# Editing a nanobody against a SocA-like Panacea domain

The target is an antitoxin SocA-like Panacea domain-containing protein from Acidobacteriota, possibly a single domain of it: MKDSQFFANPANLHFEFPLPDKEARFKELVLYISHQCTDDPTYSKIKLLKILFFADFESYGAHGVPITGLPYRKLPYGPCPVDFPRLQEEMLRNKQIQIFARRVYEHSSQRLFPLQEPTFDFVSARDISIVDGWVRFFWNKTAKEVSEYSHGKAWKVTKDAELIPYEAVFISDEPVTFEDLSRVKELASKYGWKL

The starting binder is a 113-residue nanobody: DVQLQASGGGSVQAGGSLRLSCVASQNIDDLILMGWYRQVPGSQRERVALILGDATSYAGSVEGRFTISRDNAKNSIYLQMNNLKPEDSAVYYCRALLDSVYWGQGTQVTVSS

In silico complex, binder last:
């Protein structure tokens, strides 16, 4: 099937999933990723959002259900959760994160600093394994490199500012899957999670 | 390149207090993410406390007992450790994140029951 026909039947496409606690799952992942990226000197809001996008879409592609199920929109720096500005404001107001901006020449970079620990009440060992893979994949990459990687086929076939269907994960020429069953077992043992 | 010199470790009875100091070889500012980590033999280093600007973050096991602070005029960060427990015994390392992670040489804290 050619890419232009991928979305011929929009009734079969999922732009979001009504998962229980999806916003709590999102906030838990933001805290988790920000903690895991403490030693990544290039960690930024752009990198956070791309880790979230790829983890959500990989989970859907591999298991038929994303981690958060939030809707993602095509933006110039790559896919971004539609609700991110509101959710970020909520996390700031609730003292879950603080944001630090640094201007480098004519560009600015924002780092999220986690003020709280993730509780692991909502995300599973499987979810964390997927997220850990993307954290490692983007480690020490610049915001430009991460943004350019996110401009894959799914992003290209989506119109500017429109929603990206989760099924777009299936049109990648070279799909990447970072889920690791041995890592899932390790995490479940370490944190007492059920598989 | 920055060098970090940690000090203030020692032996103390459970319930006691210690104050760790870390001096950087060059000016640190509010935009440098600094912190304290600790390690027991055979384990990975674990985060204890982080500071960025005036924002602080603590591992759950030390929250309420430990306080990280910064004195930019002295190029220093500190860790005030109160109500110490035997499980707090470790080598404590300060660290700074610039273009990479820089570590101090660590200072031993031993808490006896």
């Amino acid at each position: 099937m050619k890419d232009s026909q991928f979305f011929a039947n929009p009734a079969n496409l999922h732009f979001e999933f009504p998962l229980p606690d999806k916003e709590a799952r999102f906030k838990e992942l933001v805290l988790y990723i920000s903690h895991q990226c403490t030693d990544d000197p290039t960690y930024s809001k752009i990198k956070l959002l791309k880790i979230l996008f790829f983890a959500d879409f990989e989970s859907y592609g591999a298991h038929g259900v994303p981690i958060t199920g939030l809707p993602y929109r095509k933006l110039p720096y790559g896919p971004c959760p539609v609700d991110f500005p509101r959710l970020q404001e909520e996390m700031l107001r609730n003292k879950q994160i603080q944001i630090f901006a640094r201007r480098v020449y004519e560009h600015s970079s924002q780092r999220l600093f986690p003020l709280q620990e993730p509780t692991f009440d909502f995300v599973s060992a499987r979810d964390i394994s997927i997220v850990d893979g993307w954290v490692r994949f983007f480690w020490n990459k610049t915001a430009k490199e991460v943004s350019e990687y996110s401009h894959g086929k799914a992003w290209k076939v989506t119109k500017d500012a429109e929603l990206i269907p989760y099924e777009a994960v299936f049109i990648s020429d070279e799909p990447v899957t970072f889920e690791d069953l041995s890592r899932v077992k390790e995490l479940a043992s370490k944190y007492g999670w059920k598989l | 390149d920055v060098q970090l010199q940690a000090s203030g470790g020692g032996s103390v009875q459970a319930g006691g207090s210690l104050r760790l100091s870390c001096v950087a070889s060059q000016n640190i500012d509010d935009l440098i993410l600094m912190g304290w980590y600790r390690q027991v033999p055979g384990s990975q280093r674990e985060r204890v406390a982080l500071i960025l600007g005036d924002a602080t973050s603590y591992a759950g096991s030390v929250e309420g007992r430990f306080t990280i602070s910064r004195d930019n005029a002295k190029n220093s960060i500190y860790l005030q450790m109160n109500n110490l427990k035997p499980e707090d015994s470790a080598v404590y390392y300060c660290r700074a994140l610039l273009d990479s992670v820089y570590w101090g040489q660590g200072t031993q804290v031993t808490v006896s029951s």

Residues are numbered sequentially along each chain, without an antibody numbering scheme. Every structure and outcome here comes from prediction, and none from the bench.

On the target, strands present the rings of Phe100 and Phe113, with Arg102 and Arg111 nearby. A loop running from Thr38 to Pro41, just past the helical His35, offers polar groups and a proline ring. Another loop runs from Leu115 to Glu117.

At the start, binder Leu33, Leu50, Leu52, Ala55 and Ser57 gather around target Phe113. In CDR3, Arg95, Leu97 and Val101 meet target Asp39, while framework Arg47 forms a salt bridge with target Glu117. Each trial edits the baseline, meaning the best design so far.

## Trial 1: L52K

Predicted affinity following L52K turns out far lower. Leu52, in CDR2, lies against target Phe100 and Phe113, and the variant cannot be placed reliably. Bringing a charge to these rings may be costly in this particular CDR2 setting, but no new contacts are available to test that idea. The baseline stays.

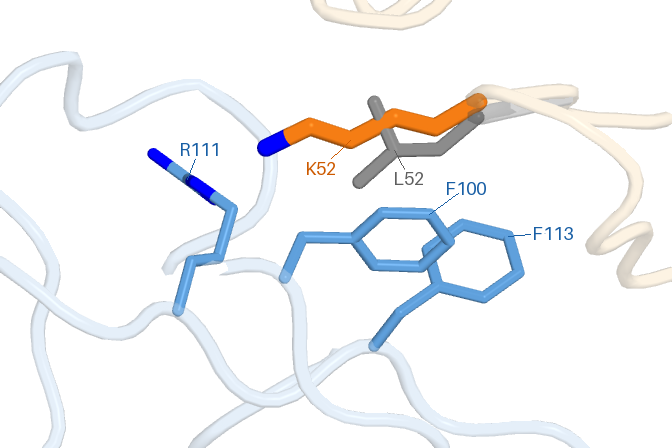
L52K, overlaid on the earlier pose near target Phe100, Arg111 and Phe113, with the old side chain gray, the new one orange and target residues blue. Only one of the repeated predictions is pictured each time, with dashes for its possible hydrogen bonds; the text goes by what most predictions agree on, which may be fewer bonds.

## Trial 2: L33P and D99E

Once L33P and D99E are made, the modelled interaction is severely undermined, and neither is kept. Leu33 in CDR1 rests on target Phe113, whereas Asp99 in CDR3 only grazes target Pro41. No trustworthy pose emerges. Proline removes a backbone NH and restricts the chain, making it a plausible cause, though the edits are not separated.

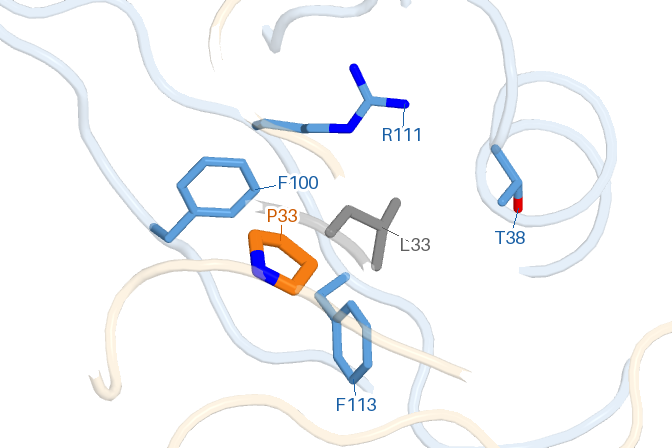
L33P with target Thr38, Phe100, Arg111 and Phe113.

## Trial 3: A55N and S57L

A55N with S57L is likely very detrimental to binding, so the baseline stands. Both CDR2 positions contact target Phe113, and Ala55 also meets target Phe100. The variant's placement is uncertain. A larger, polar asparagine might fit poorly where a methyl group meets the rings, but this trial cannot assign blame.

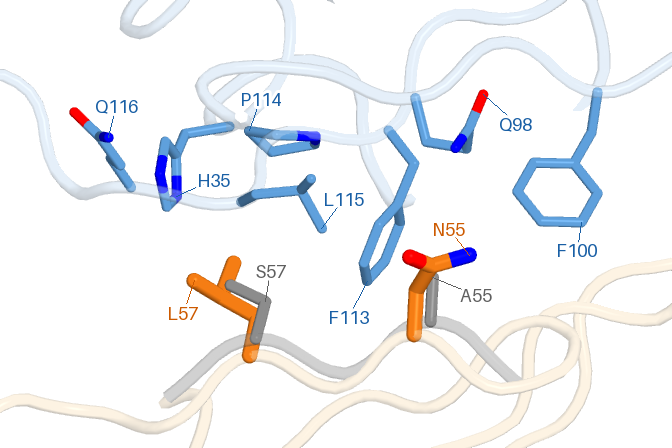
S57L and A55N with target His35, Phe100, Phe113 and their neighbors.

## Trial 4: G53D and S57L

Predicted affinity following G53D and S57L comes out higher, and both enter the baseline. Leu57 keeps serine's contact with target Phe113 and extends to His35, Pro114, Leu115 and Gln116. Asp53 leans on target Phe100, which glycine hardly reached. Binder Arg47 trades its salt bridge to target Glu117 for a hydrogen bond to Thr38.

Broader packing could explain the gain, although neither edit earns sole credit. Since leucine can fit at 57, suspicion in trial 3 shifts toward A55N.

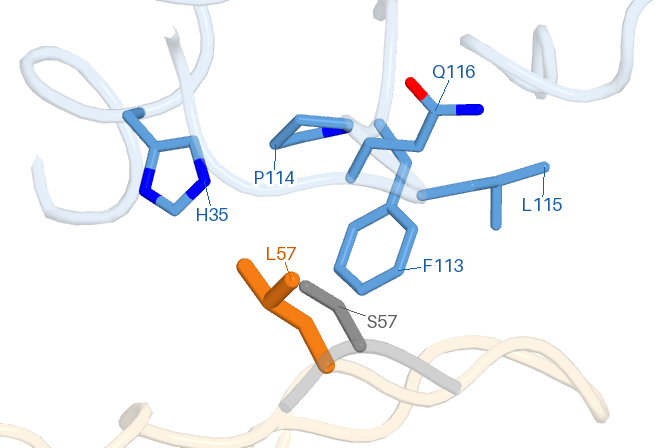
S57L with target His35, Phe113, Pro114, Leu115 and Gln116.

## Trial 5: L57N and S100P

With L57N and S100P, the computed interaction is greatly weakened, and the pair is dropped. No dependable pose is found. Asparagine may be a poor substitute for Leu57 across the target surface around Phe113. Binder Ser100 only skims target Pro41, but proline there could also distort CDR3.

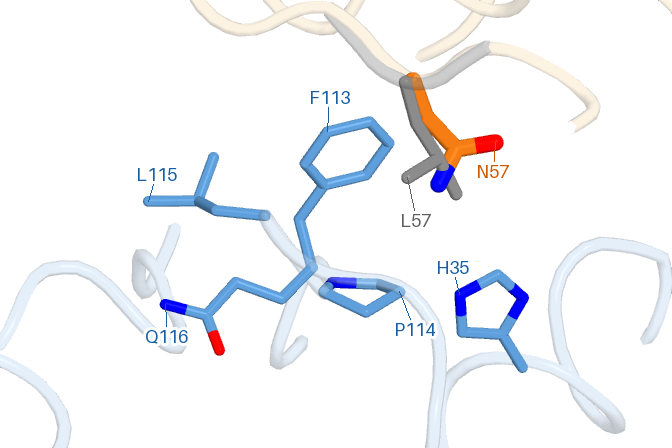
L57N, overlaid on the earlier pose, with target His35 and Phe113 through Gln116.

## Trial 6: Y58N and R95T

Y58N with R95T is expected to harm binding badly, and neither carries forward. Tyr58 in CDR2 has only marginal contact with target Glu117. Arg95, however, forms a salt bridge with target Asp39 and a hydrogen bond to the Thr38 backbone. Short, neutral threonine is unlikely to replace both, which makes it the stronger suspect, though the variant has no credible pose to inspect.

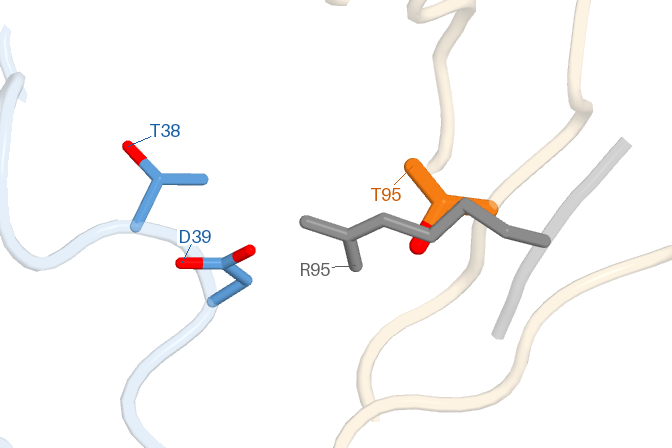
R95T with target Thr38 and Asp39.

## Trial 7: L98D and S100G

Modelled affinity after L98D and S100G is far lower, leaving the baseline unchanged. In CDR3, Leu98 brushes target Pro41 and Arg102, while its replacement forms a salt bridge with Arg102. Gly100, like serine, scarcely meets target Pro41. These contacts do not explain the loss, though glycine might make the loop too flexible.

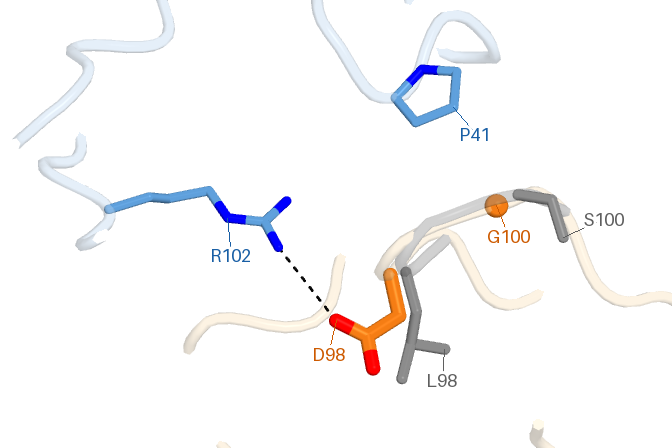
L98D and S100G with target Pro41 and Arg102.

## Trial 8: L52K

Once L52K is made in the current baseline, the predicted interaction is strengthened, and the edit is kept. Lys52 preserves leucine's contacts with target Phe100 and Phe113, and binder Ile32 gains contact with target Arg102. Lysine's hydrocarbon stem can lie along aromatic rings while its charged tip stays exposed.

The only differences from trial 1 are Asp53 and Leu57, which may steady the pose or, through the aspartate, offset the new charge. An edit's effect depends on its surroundings.

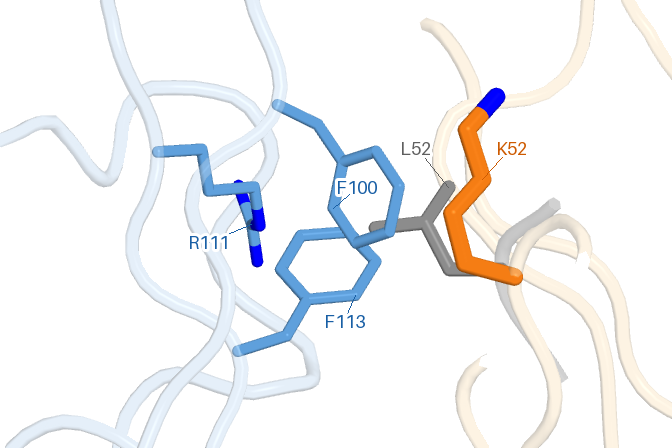
L52K with target Phe100, Arg111 and Phe113.

## Trial 9: D53E and L98H

D53E with L98H is likely about neutral for binding, so the baseline is retained. Glu53 lies against target Phe100 just as aspartate does. His98, like leucine, makes only glancing contact with target Pro41 and Arg102. The similar contacts fit the similar outcome.

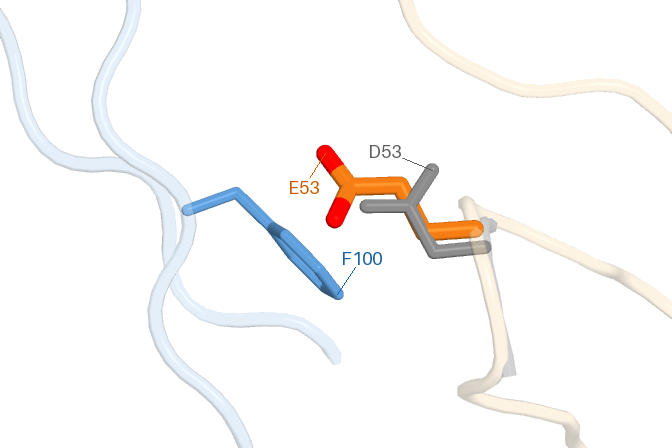
D53E with target Phe100.

## Trial 10: L33M and L98D

Computed affinity following L33M and L98D is higher, and both carry forward. Met33 keeps the contact with target Phe113 and also reaches Arg111, as suits a longer, flexible hydrophobic side chain. Asp98 again replaces a faint contact with a salt bridge to target Arg102.

Either edit may contribute. The result also points toward S100G as the problem in trial 7, although the background has changed since then.

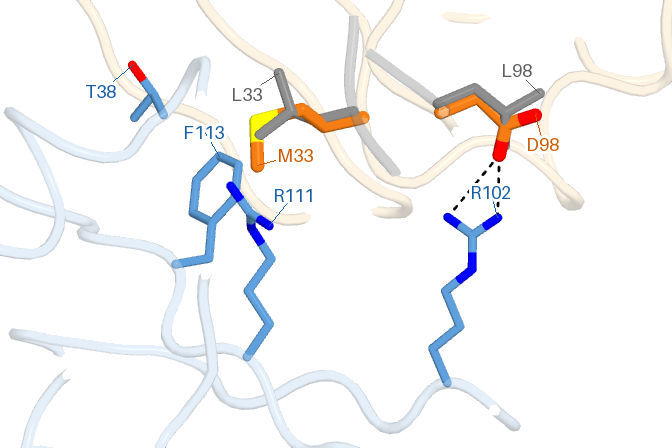
L33M and L98D with target Thr38, Arg102, Arg111 and Phe113.

## Trial 11: I32L and L57H

With I32L and L57H, the modelled interaction is undermined, and the baseline holds. In CDR1, Leu32 retains isoleucine's contacts with target Pro41 and Arg102 but loses Arg111. His57 still touches target His35, Phe113 and Gln116, adds Glu117, and hydrogen-bonds to His35 and the Pro114 backbone, while giving up leucine's packing against Pro114.

New hydrogen bonds need not be a net gain, because polar groups must shed water to form them. That cost, or the lost packing at either position, could account for the decline.

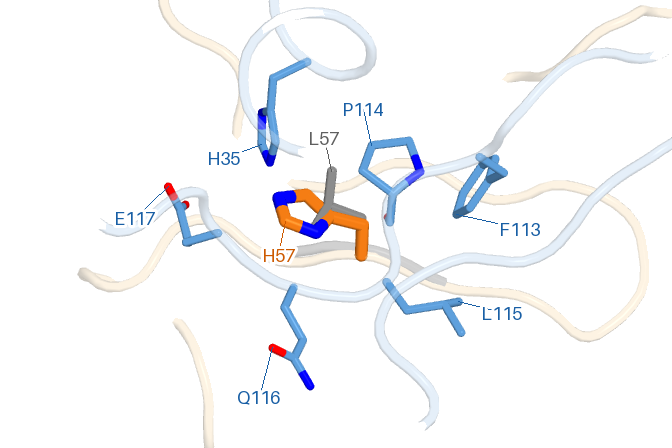
L57H with target His35 and Phe113 through Glu117.

## Trial 12: L97T and D99H

L97T with D99H is likely detrimental to binding, and both are set aside. Leu97 sits against target Asp39 and Pro41, whereas the shorter threonine just brushes Thr38 and Pro41. His99 remains peripheral, near target Pro41 and Arg102. Binder Arg95 gains packing against target Asp39 but loses its hydrogen bond to the Thr38 backbone. Together, these changes suggest a looser hold on the loop.

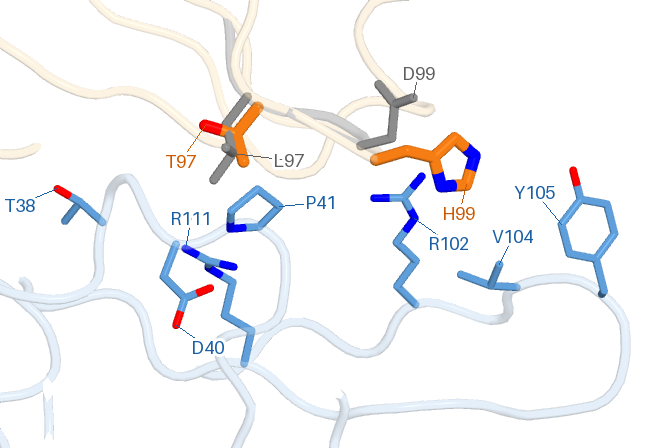
L97T and D99H with target residues including Thr38, Pro41 and Arg102.

## Trial 13: V101F

Predicted affinity after V101F falls sharply, so valine stays. Val101 nestles against target Asp39, which the larger phenylalanine hardly contacts. Binder Arg95 again gains packing against Asp39 while losing its hydrogen bond to the target Thr38 backbone. The ring probably fits poorly here and disturbs its neighbor.

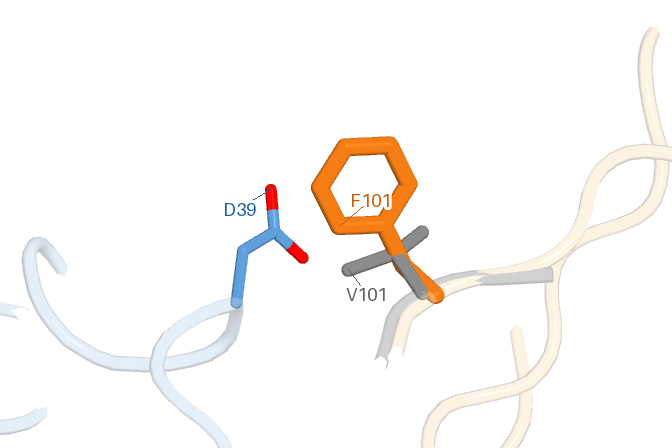
V101F with target Asp39.

## Trial 14: M33S and K52G

Once M33S and K52G are made, the computed interaction is heavily undermined, and the pair is discarded. Met33 covers target Arg111 and Phe113, and Lys52 covers target Phe100 and Phe113. The variant has no convincing placement. Shortening both side chains presumably strips away much of the packing around the rings.

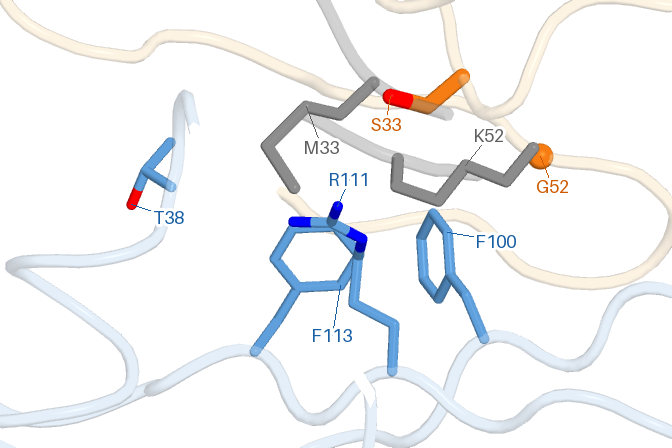
M33S and K52G with target Thr38, Phe100, Arg111 and Phe113.

## Trial 15: L97W

L97W is expected to be very detrimental to binding, and leucine is retained. Its contacts with target Asp39 and Pro41 give way to an unresolved binding pose. Tryptophan may be too bulky for this spot. Together with trial 12, this suggests that position 97 needs a closely matched shape.

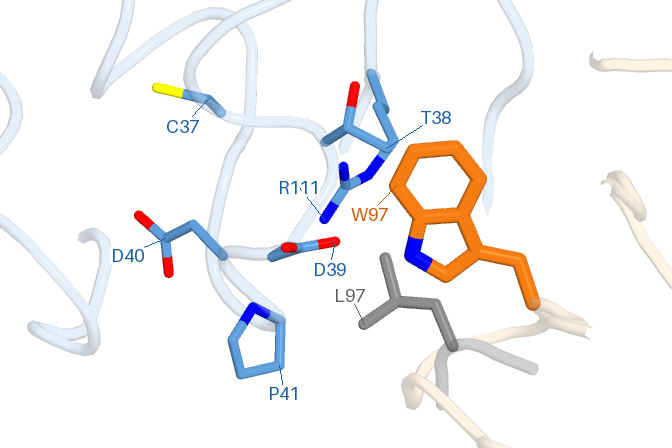
L97W with target Cys37 through Pro41 and Arg111.

## Trial 16: A59L and L97K

Modelled affinity following A59L and L97K is far lower, and neither is adopted. Ala59 in CDR2 lies at the fringe, near target Glu117, while Leu97 fits against target Asp39 and Pro41. The variant cannot be positioned with assurance. Lysine might seem a natural partner for Asp39, but binder Arg95 already pairs with it, and losing leucine's shape may matter more. A59L could also contribute.

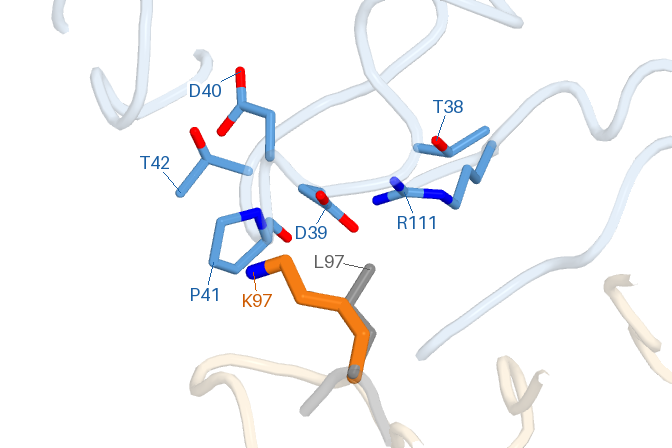
L97K, overlaid on the earlier pose, with target Thr38 through Thr42 and Arg111.

## Trial 17: K52L and L57A

With K52L and L57A, the predicted interaction is much weakened, so the baseline remains. Leu52 keeps target Phe100 but exchanges Phe113 for Arg102. Ala57 touches target Phe100 and Phe113, losing His35, Pro114 and Gln116.

The binder appears to shift. Its Leu31 backbone gains a hydrogen bond to target Arg102, and its Asp53 gains a salt bridge to the same residue. Meanwhile, binder Ile32 and Met33 lose target Arg111, and framework Tyr37 loses its hydrogen bond to target Asp39. Leu57 may help hold the binder's orientation, though the edit at 52 prevents a clean attribution.

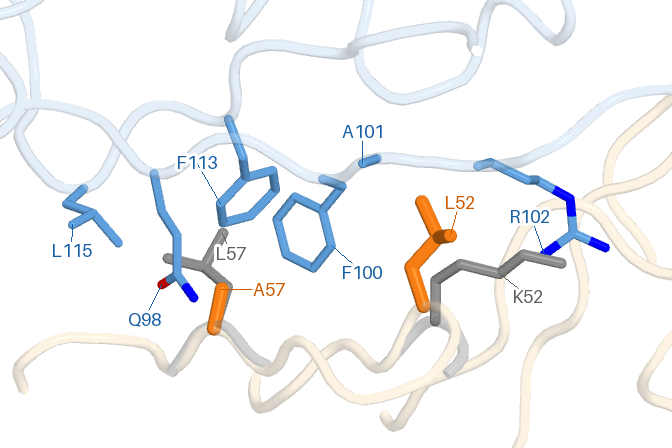
L57A and K52L, with the old binder overlaid on the new pose, near target Phe100, Arg102, Phe113 and Leu115.

## The final design

The best design is the one from trial 10: DVQLQASGGGSVQAGGSLRLSCVASQNIDDLIMMGWYRQVPGSQRERVALIKDDATLYAGSVEGRFTISRDNAKNSIYLQMNNLKPEDSAVYYCRALDDSVYWGQGTQVTVSS

It carries L33M, L52K, G53D, S57L and L98D. It is predicted to bind far better than the starting nanobody, and its interface is modelled with confidence.

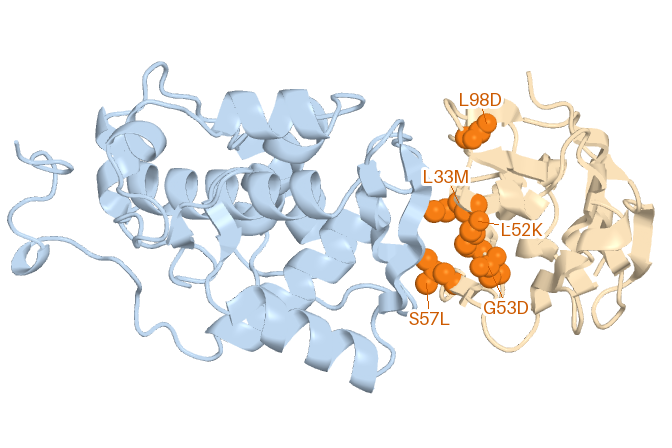
The final complex, with the target pale blue, the binder pale orange and side chains that differ from the start as orange spheres.

## What this target wants

The predictions favor broad, largely nonpolar coverage of target Phe100 and Phe113. Binder Met33, Leu50, Lys52, Ala55 and Leu57 supply it, with an acidic residue at 53 beside Phe100. Lysine at 52 is favored only in the setting of Asp53 and Leu57. Leucine at 57 extends the surface to target His35 and Pro114, while Ile32 and Met33 reach target Arg111.

At the target's Thr38 to Pro41 loop, the predictions favor keeping binder Arg95 for its salt bridge and backbone hydrogen bond, with the medium-sized aliphatic Leu97 and Val101 alongside. Framework Tyr37 hydrogen-bonds to target Asp39, and Arg47 to target His35 and Thr38. Binder Asp98 complements target Arg102.

The clearest thing to avoid is aromatic bulk at binder positions 97 and 101. Paired edits give less certain warnings against shrinking 33, 52 or 57, placing polar residues at 55, 57 or 97, replacing Arg95, and introducing proline at 33 or proline or glycine at 100. An added salt bridge or hydrogen bond does not by itself ensure better predicted binding, so judge each alongside the packing around it.